Substitutions in a minibinder against an AraC/XylS-type helix-turn-helix protein

The starting design was a 68-residue helical minibinder that lay with its second and fourth helices against the target, an HTH araC/xylS-type domain-containing protein from Eubacteriales. All structures and outcomes here were computed, and none was checked by experiment.

Target: MQAANTKRLQSVFRYIKNNYTQAIDLKQLADIACLSVGHFCRIFKKLTGRSAIDYITQLRVEKAALLLRQGEYNIKEIAFATGFNDSNYFTRVFKKYKNTAPSEFKKRLAGEDSSHTKEARIM

Starting design: DIELLKRLAKENPPLFIIYAFDFMGEKQKEGKEEFAKAFIEVIKIFIENGLEELAKNFAEIFKDELKQ

A model of the two together, with the target as the first chain:
Amino acid sequence: MQAANTKRLQSVFRYIKNNYTQAIDLKQLADIACLSVGHFCRIFKKLTGRSAIDYITQLRVEKAALLLRQGEYNIKEIAFATGFNDSNYFTRVFKKYKNTAPSEFKKRLAGEDSSHTKEARIM
Amino acid sequence: DIELLKRLAKENPPLFIIYAFDFMGEKQKEGKEEFAKAFIEVIKIFIENGLEELAKNFAEIFKDELKQ
């Protein structure tokens, strides 16, 4: 039971890509893969190095970092736009993945305003 | 696109994995030789970014398709 074929795993990742800012049901991911929830969780962790919940959270954090770069939204708006229901939780996990709080990350982007110039490419 | 995959592996590893699956799927439609070349390129990107264990697991998924 090589189990999930490549097409079904591709469908799982595509579903996550299109839906990660909304609630995702773990059972639905397992159904797409044609696996039990337990088997899905084990295979997903092998493939990605993390649980499906942690994986989706990281995608949300990367999207949040992108939105912080755009500068149009406050931290609470970004948390909710990226699928977090709790700004404190958002701040904690953002810091886990980016090694800085969202507010500090935004300040660094302001200090990197010259990143719209050629100097940023040197890095 | 290989350049996009290289950039994503550095900047957004979760998204890299999604796009790697899409890339393999597209190359499979192009035939066995293109699929094998794509596989090698994707594995190289995993390794270059310190993701060797994940590379092994990614390879296991496509193992039977590479044998044909």

On helix 2, binder P14, L15, I17, I18 and F21 covered a largely hydrophobic patch around target F13, Y55 and L59, while D22 formed a salt bridge with target R14. Helix 4 ran past target T6, L9 and K46 to T48. Each step modified the best design so far, called the incumbent.

The first step combined D22N, L54M and E60H. Binder D22 had paired with target R14, L54 had rested on target T48, and E60 had no stable partner. Predicted affinity fell sharply, and the variant was dropped. No reliable pose emerged, so the lost charge pair was only one possible cause.

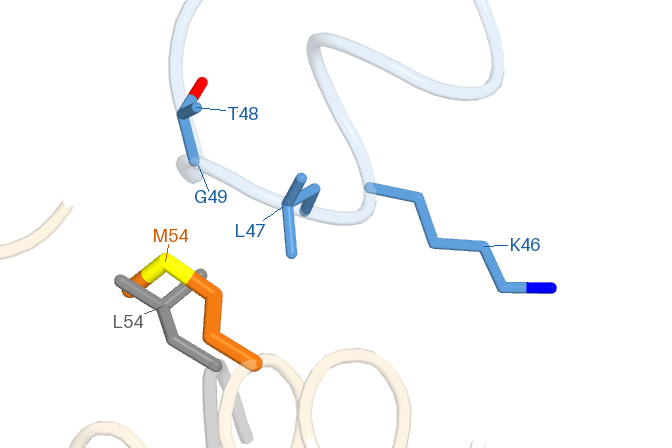
L54M beside target K46 to G49, with the old side chain in gray, the new one in orange and target residues in blue. Dashes in these pictures mark polar contacts in a single prediction; the text goes by what most predictions agree on, which may be fewer bonds.

Next came I18V and D64E. Binder I18 had packed against target F13, K17 and L59, whereas D64 only grazed target Q2. The pair came out behind in the prediction. E64 settled against Q2, but V18 touched only K17 and Y55, suggesting that valine was too short to fill the hydrophobic patch.

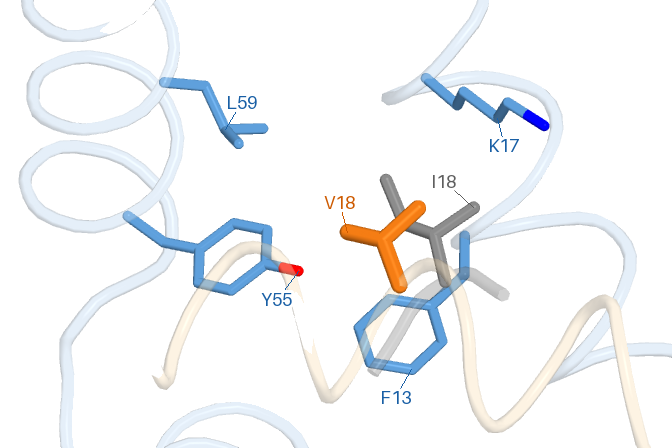
I18V among target F13, K17, Y55 and L59.

D22E and N57A altered the partner of target R14 and an asparagine that hydrogen-bonded to the backbone of target K46. Predicted affinity rose, and this design became the incumbent. E22 formed a salt bridge with target K17, A57 packed against target K46 and L47, and binder I18 gained target Y55. Either the longer acid or the snug methyl group could have helped.

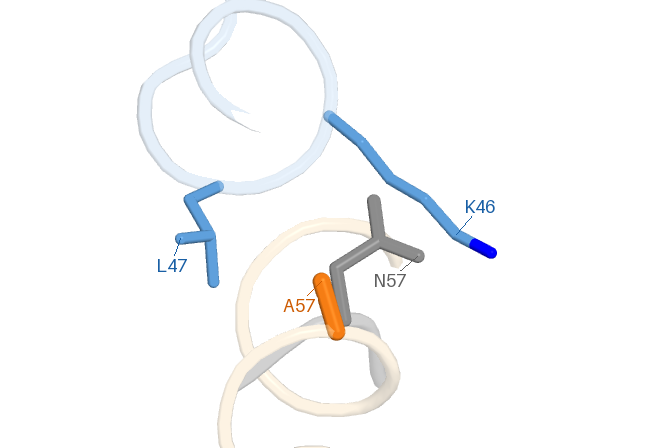
N57A next to target K46 and L47.

The fourth step made L15I, Q28R and F62V. Binder L15 had lain on target L59 and F62 on target T6, while Q28 had no lasting contact. This variant came out far behind in the prediction. I15 kept L59 and added target M123, V62 stayed on T6, and R28 hydrogen-bonded to T6, but binder F21 lost its backbone hydrogen bond to target Q10. These changes hardly explained so large a fall.

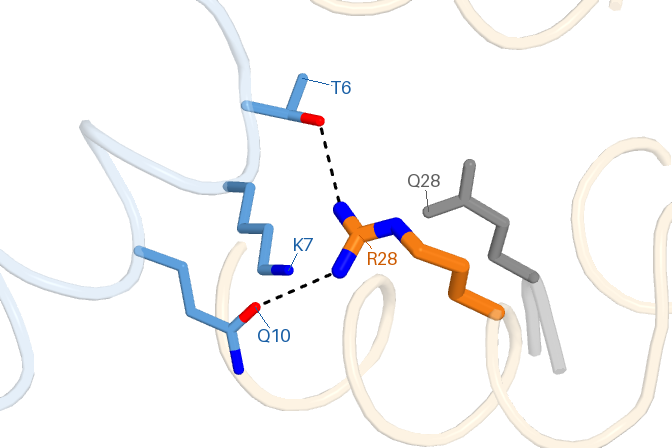
Q28R near target T6, K7 and Q10.

A57W and D64Q replaced the alanine against target K46 and L47 and an aspartate that by then hydrogen-bonded to target Q2. A steep fall in predicted affinity left the incumbent in place. The pose shifted, W57 lay against target T6, L9 and F13, and Q64 merely brushed target A3. The indole was probably too large for the alanine's site and displaced the binder.

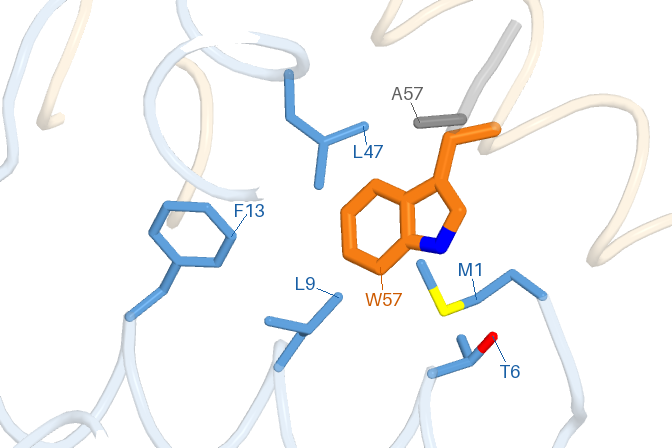
A57W with target T6, L9, F13 and L47, the old binder overlaid on the new pose.

E22Y removed the acid paired with target K17, and E60N changed a residue that skimmed target M1. Together they came out well behind in the prediction. Y22 packed on target R14 and K17, and N60 found no partner. As with the earlier asparagine, a neutral residue at 22 could not complement this basic patch, a plausible cause of both losses.

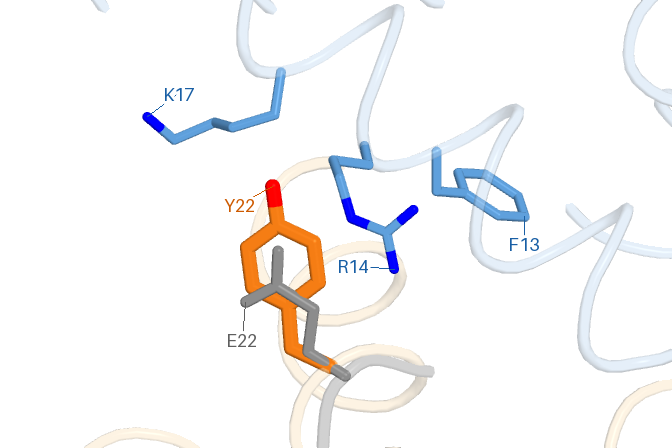
E22Y with target F13, R14 and K17.

The seventh step joined R7H, L15R and E65M. Binder R7 had no steady partner, L15 lay on target L59, and E65 hydrogen-bonded to target T6. Predicted affinity again fell a long way. H7 grazed target E119, R15 left L59 for target Y20 and M123, and M65 touched T6 without the hydrogen bond. Losing either the leucine's packing or the glutamate's bond may have mattered.

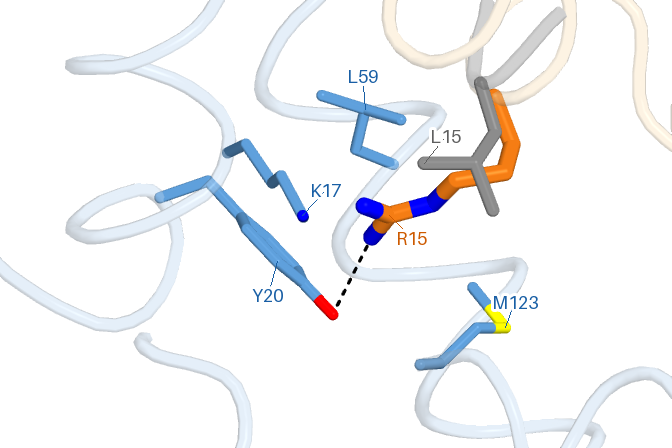
L15R among target K17, Y20, L59 and M123.

L54Q was tried alone, replacing the leucine on target T48. It came out ahead in the prediction and was carried forward. Q54 spread across target L47, T48 and G49, where a polar amide may have suited the end of a helix better than a hydrophobic group. Elsewhere, binder L4 and L8 gained target I122, while E22 lost its bridge to target K17, so the benefit was not necessarily local.

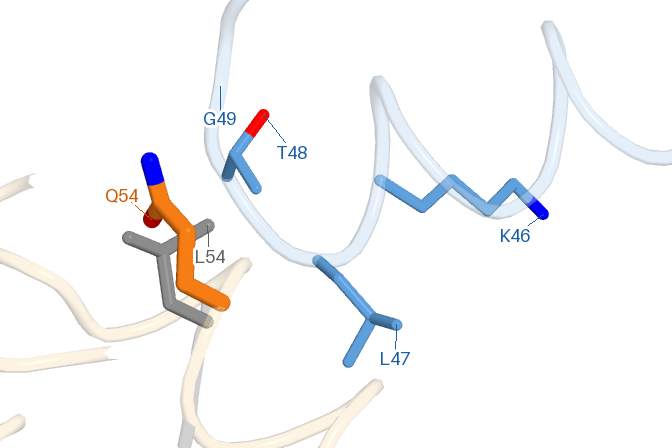
L54Q alongside target K46 to G49.

Q28R then returned with E33K and F39L, all at positions without a persistent target contact. Predicted affinity rose, making this the new incumbent. R28 hydrogen-bonded to target T6 and packed against target K7 despite their like charges, while K33 and L39 stayed off the interface. The arginine offered the most direct explanation, although its companions could have acted through the binder's fold.

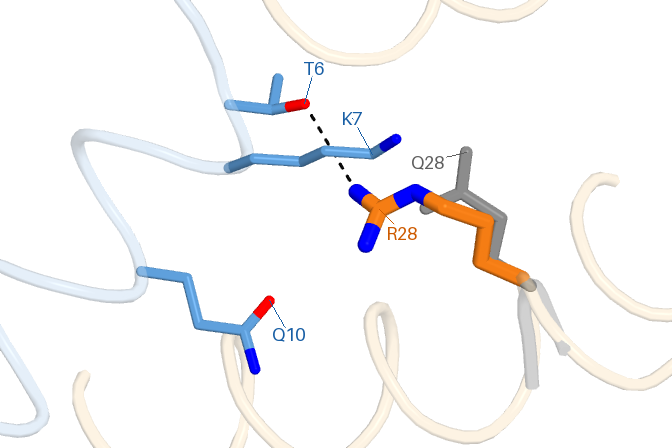
Q28R with target T6, K7 and Q10.

L8F enlarged a leucine that rested on target E119 and I122. Predicted affinity was essentially unchanged, and the leucine was retained. F8 made the same contacts, suggesting that the site accepted a larger hydrophobic group without rewarding it.

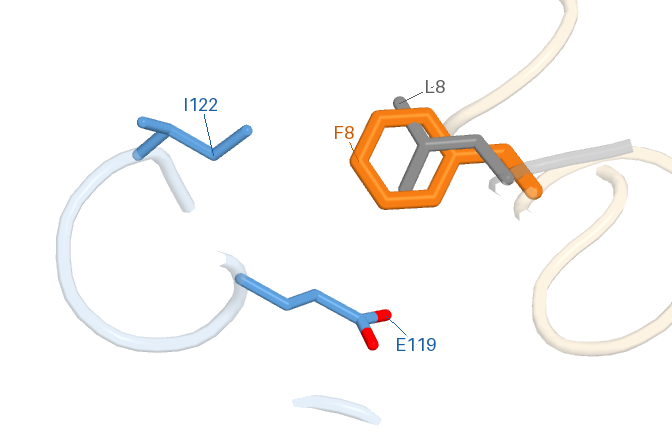
L8F against target E119 and I122.

A57S and E65L changed the alanine on target K46 and L47 and the glutamate bonded to target T6. The prediction put this pair behind the incumbent. S57 kept the packing and added a hydrogen bond to the K46 backbone, whereas L65 could only lean on target A3 and T6. The new bond perhaps failed to compensate for the lost one.

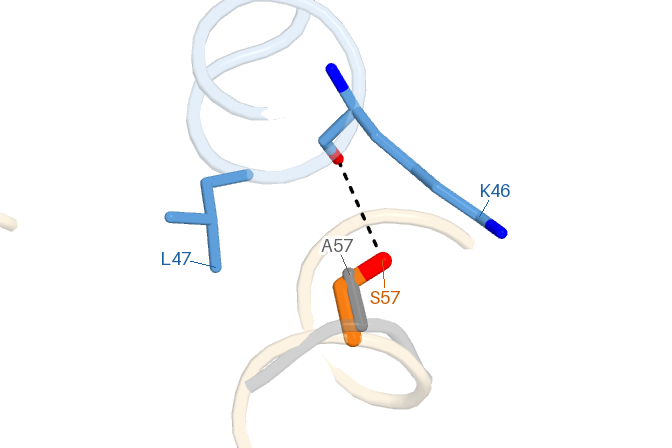
A57S beside target K46 and L47.

In the twelfth step, I17M and E53D altered a residue packed on target F13 and T48 and another at the fringe of target K46. The variant came out level in the prediction and was not adopted. Both replacements kept those contacts, methionine apparently serving as well as isoleucine.

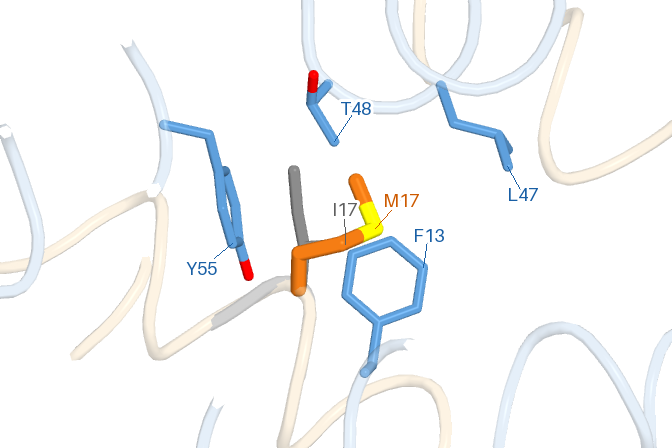
I17M among target F13, L47, T48 and Y55.

L8E put an acid in place of the leucine on target E119 and I122. Predicted affinity fell. E8 held neither contact, probably because a carboxylate was repelled by E119 and poorly matched to I122. Together with the phenylalanine result, this pointed to a need for hydrophobic character at position 8.

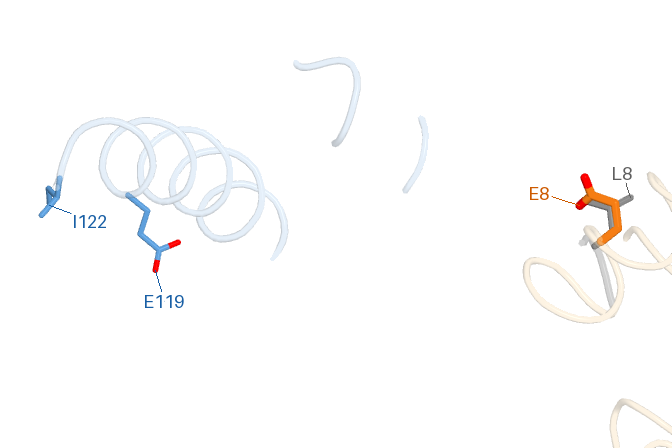
L8E near target E119 and I122.

I17T, Y19K and F23Y followed. Binder I17 had touched target F13 and T48, Y19 had packed on target K17 and I122 and hydrogen-bonded to the latter's backbone, and F23 had no regular partner. With predicted affinity about the same, the incumbent stood. T17 kept only F13, K19 kept I122 but approached the like-charged K17, and Y23 stayed free. A new salt bridge between binder D1 and target K118 may have offset the losses.

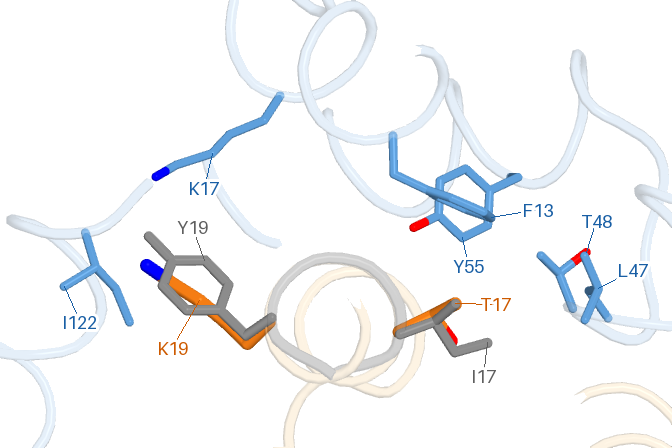
I17T and Y19K with target F13, K17, T48 and I122.

Another step combined R7K, E11S and G25T. Binder R7 had hydrogen-bonded to the backbone of target S115, E11 had sat near the like-charged target E119, and G25 had grazed target Q10. The prediction showed no clear difference, so none was kept. K7 only brushed S115, S11 hydrogen-bonded to E119, and T25 remained marginal. Relief of repulsion possibly balanced the arginine's lost bond.

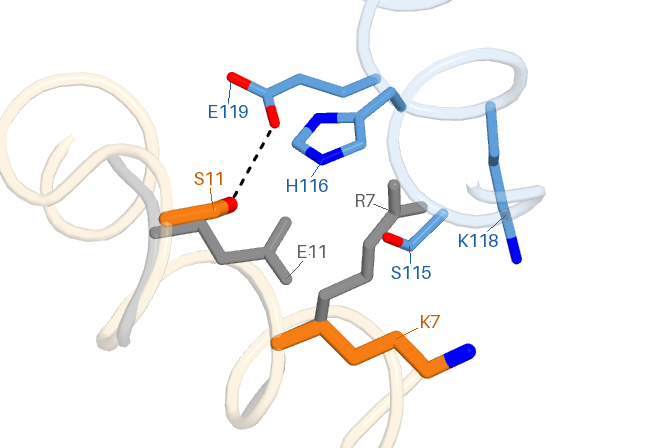
E11S and R7K near target S115, K118 and E119.

L8I, F62Q and E65I changed the leucine on target E119 and I122 and the phenylalanine and glutamate that met target T6. This set came out behind in the prediction. I8 retained only I122. Q62 gained a hydrogen bond to T6, but I65 merely packed there and binder R28 lost its own bond to T6, so a poorer fit around that threonine may have contributed.

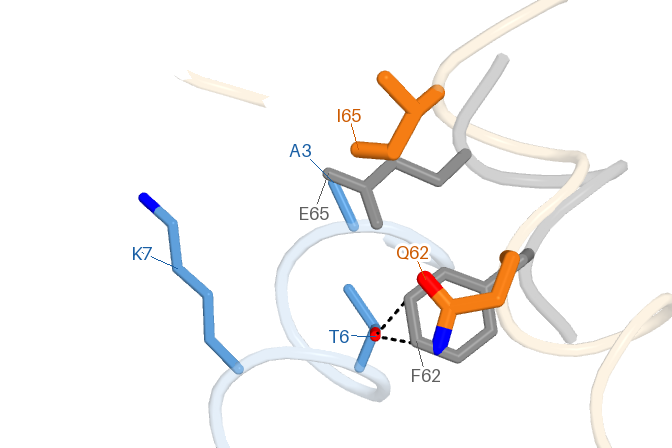
E65I and F62Q with target A3, T6 and K7.

E11D and R28D replaced the glutamate near target E119 and the arginine against target T6 and K7. Predicted affinity fell heavily. Neither aspartate held a contact, and the pose shifted, separating binder P14 from its packing on target Y55 and Q58. Although an acid might seem a natural partner for K7, aspartate probably lacked the arginine's reach.

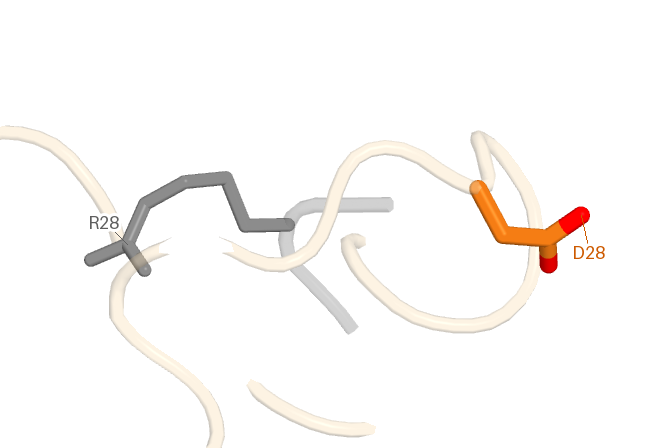
R28D, with the old binder overlaid on the new pose and no target residue near enough to draw.

The best design overall was the incumbent from the ninth step, carrying D22E, Q28R, E33K, F39L, L54Q and N57A. It came out far ahead of the start in the prediction, with a confidently modelled interface in which E22 paired with target R14.

Final design: DIELLKRLAKENPPLFIIYAFEFMGEKRKEGKKEFAKALIEVIKIFIENGLEEQAKAFAEIFKDELKQ

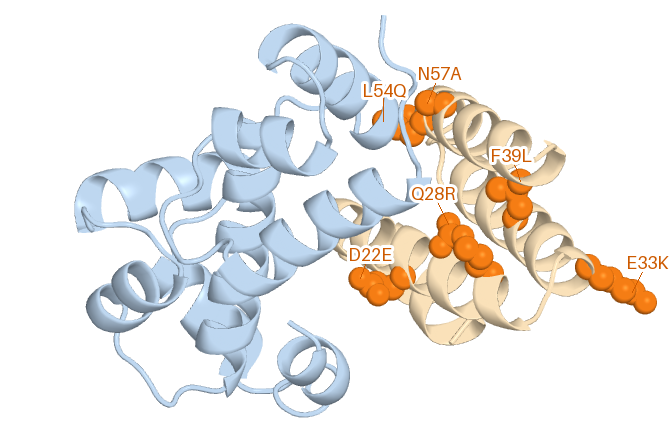
The final complex, with the target in pale blue, the binder in pale orange and side chains differing from the start as orange spheres.

For this target, the predictions favored a hydrophobic center of binder P14, L15, I18 and F21 over target F13, Y55 and L59, with more latitude at position 17. Around it they favored an acid at 22 facing target R14 and K17, glutamine at 54 along target L47 to G49, and a small residue at 57. Target T6 was best served by arginine at 28, phenylalanine at 62 and glutamate at 65, and target I122 by leucine or phenylalanine at 8.

The predictions disfavored an acid at 8, and variants with a neutral residue at 22, tryptophan at 57, aspartate at 28, a hydrophobic residue at 65, or replacements for L15 or I18. Only the preferences at 8 and 54 came from single substitutions; the rest were inferred from combined changes and modelled contacts.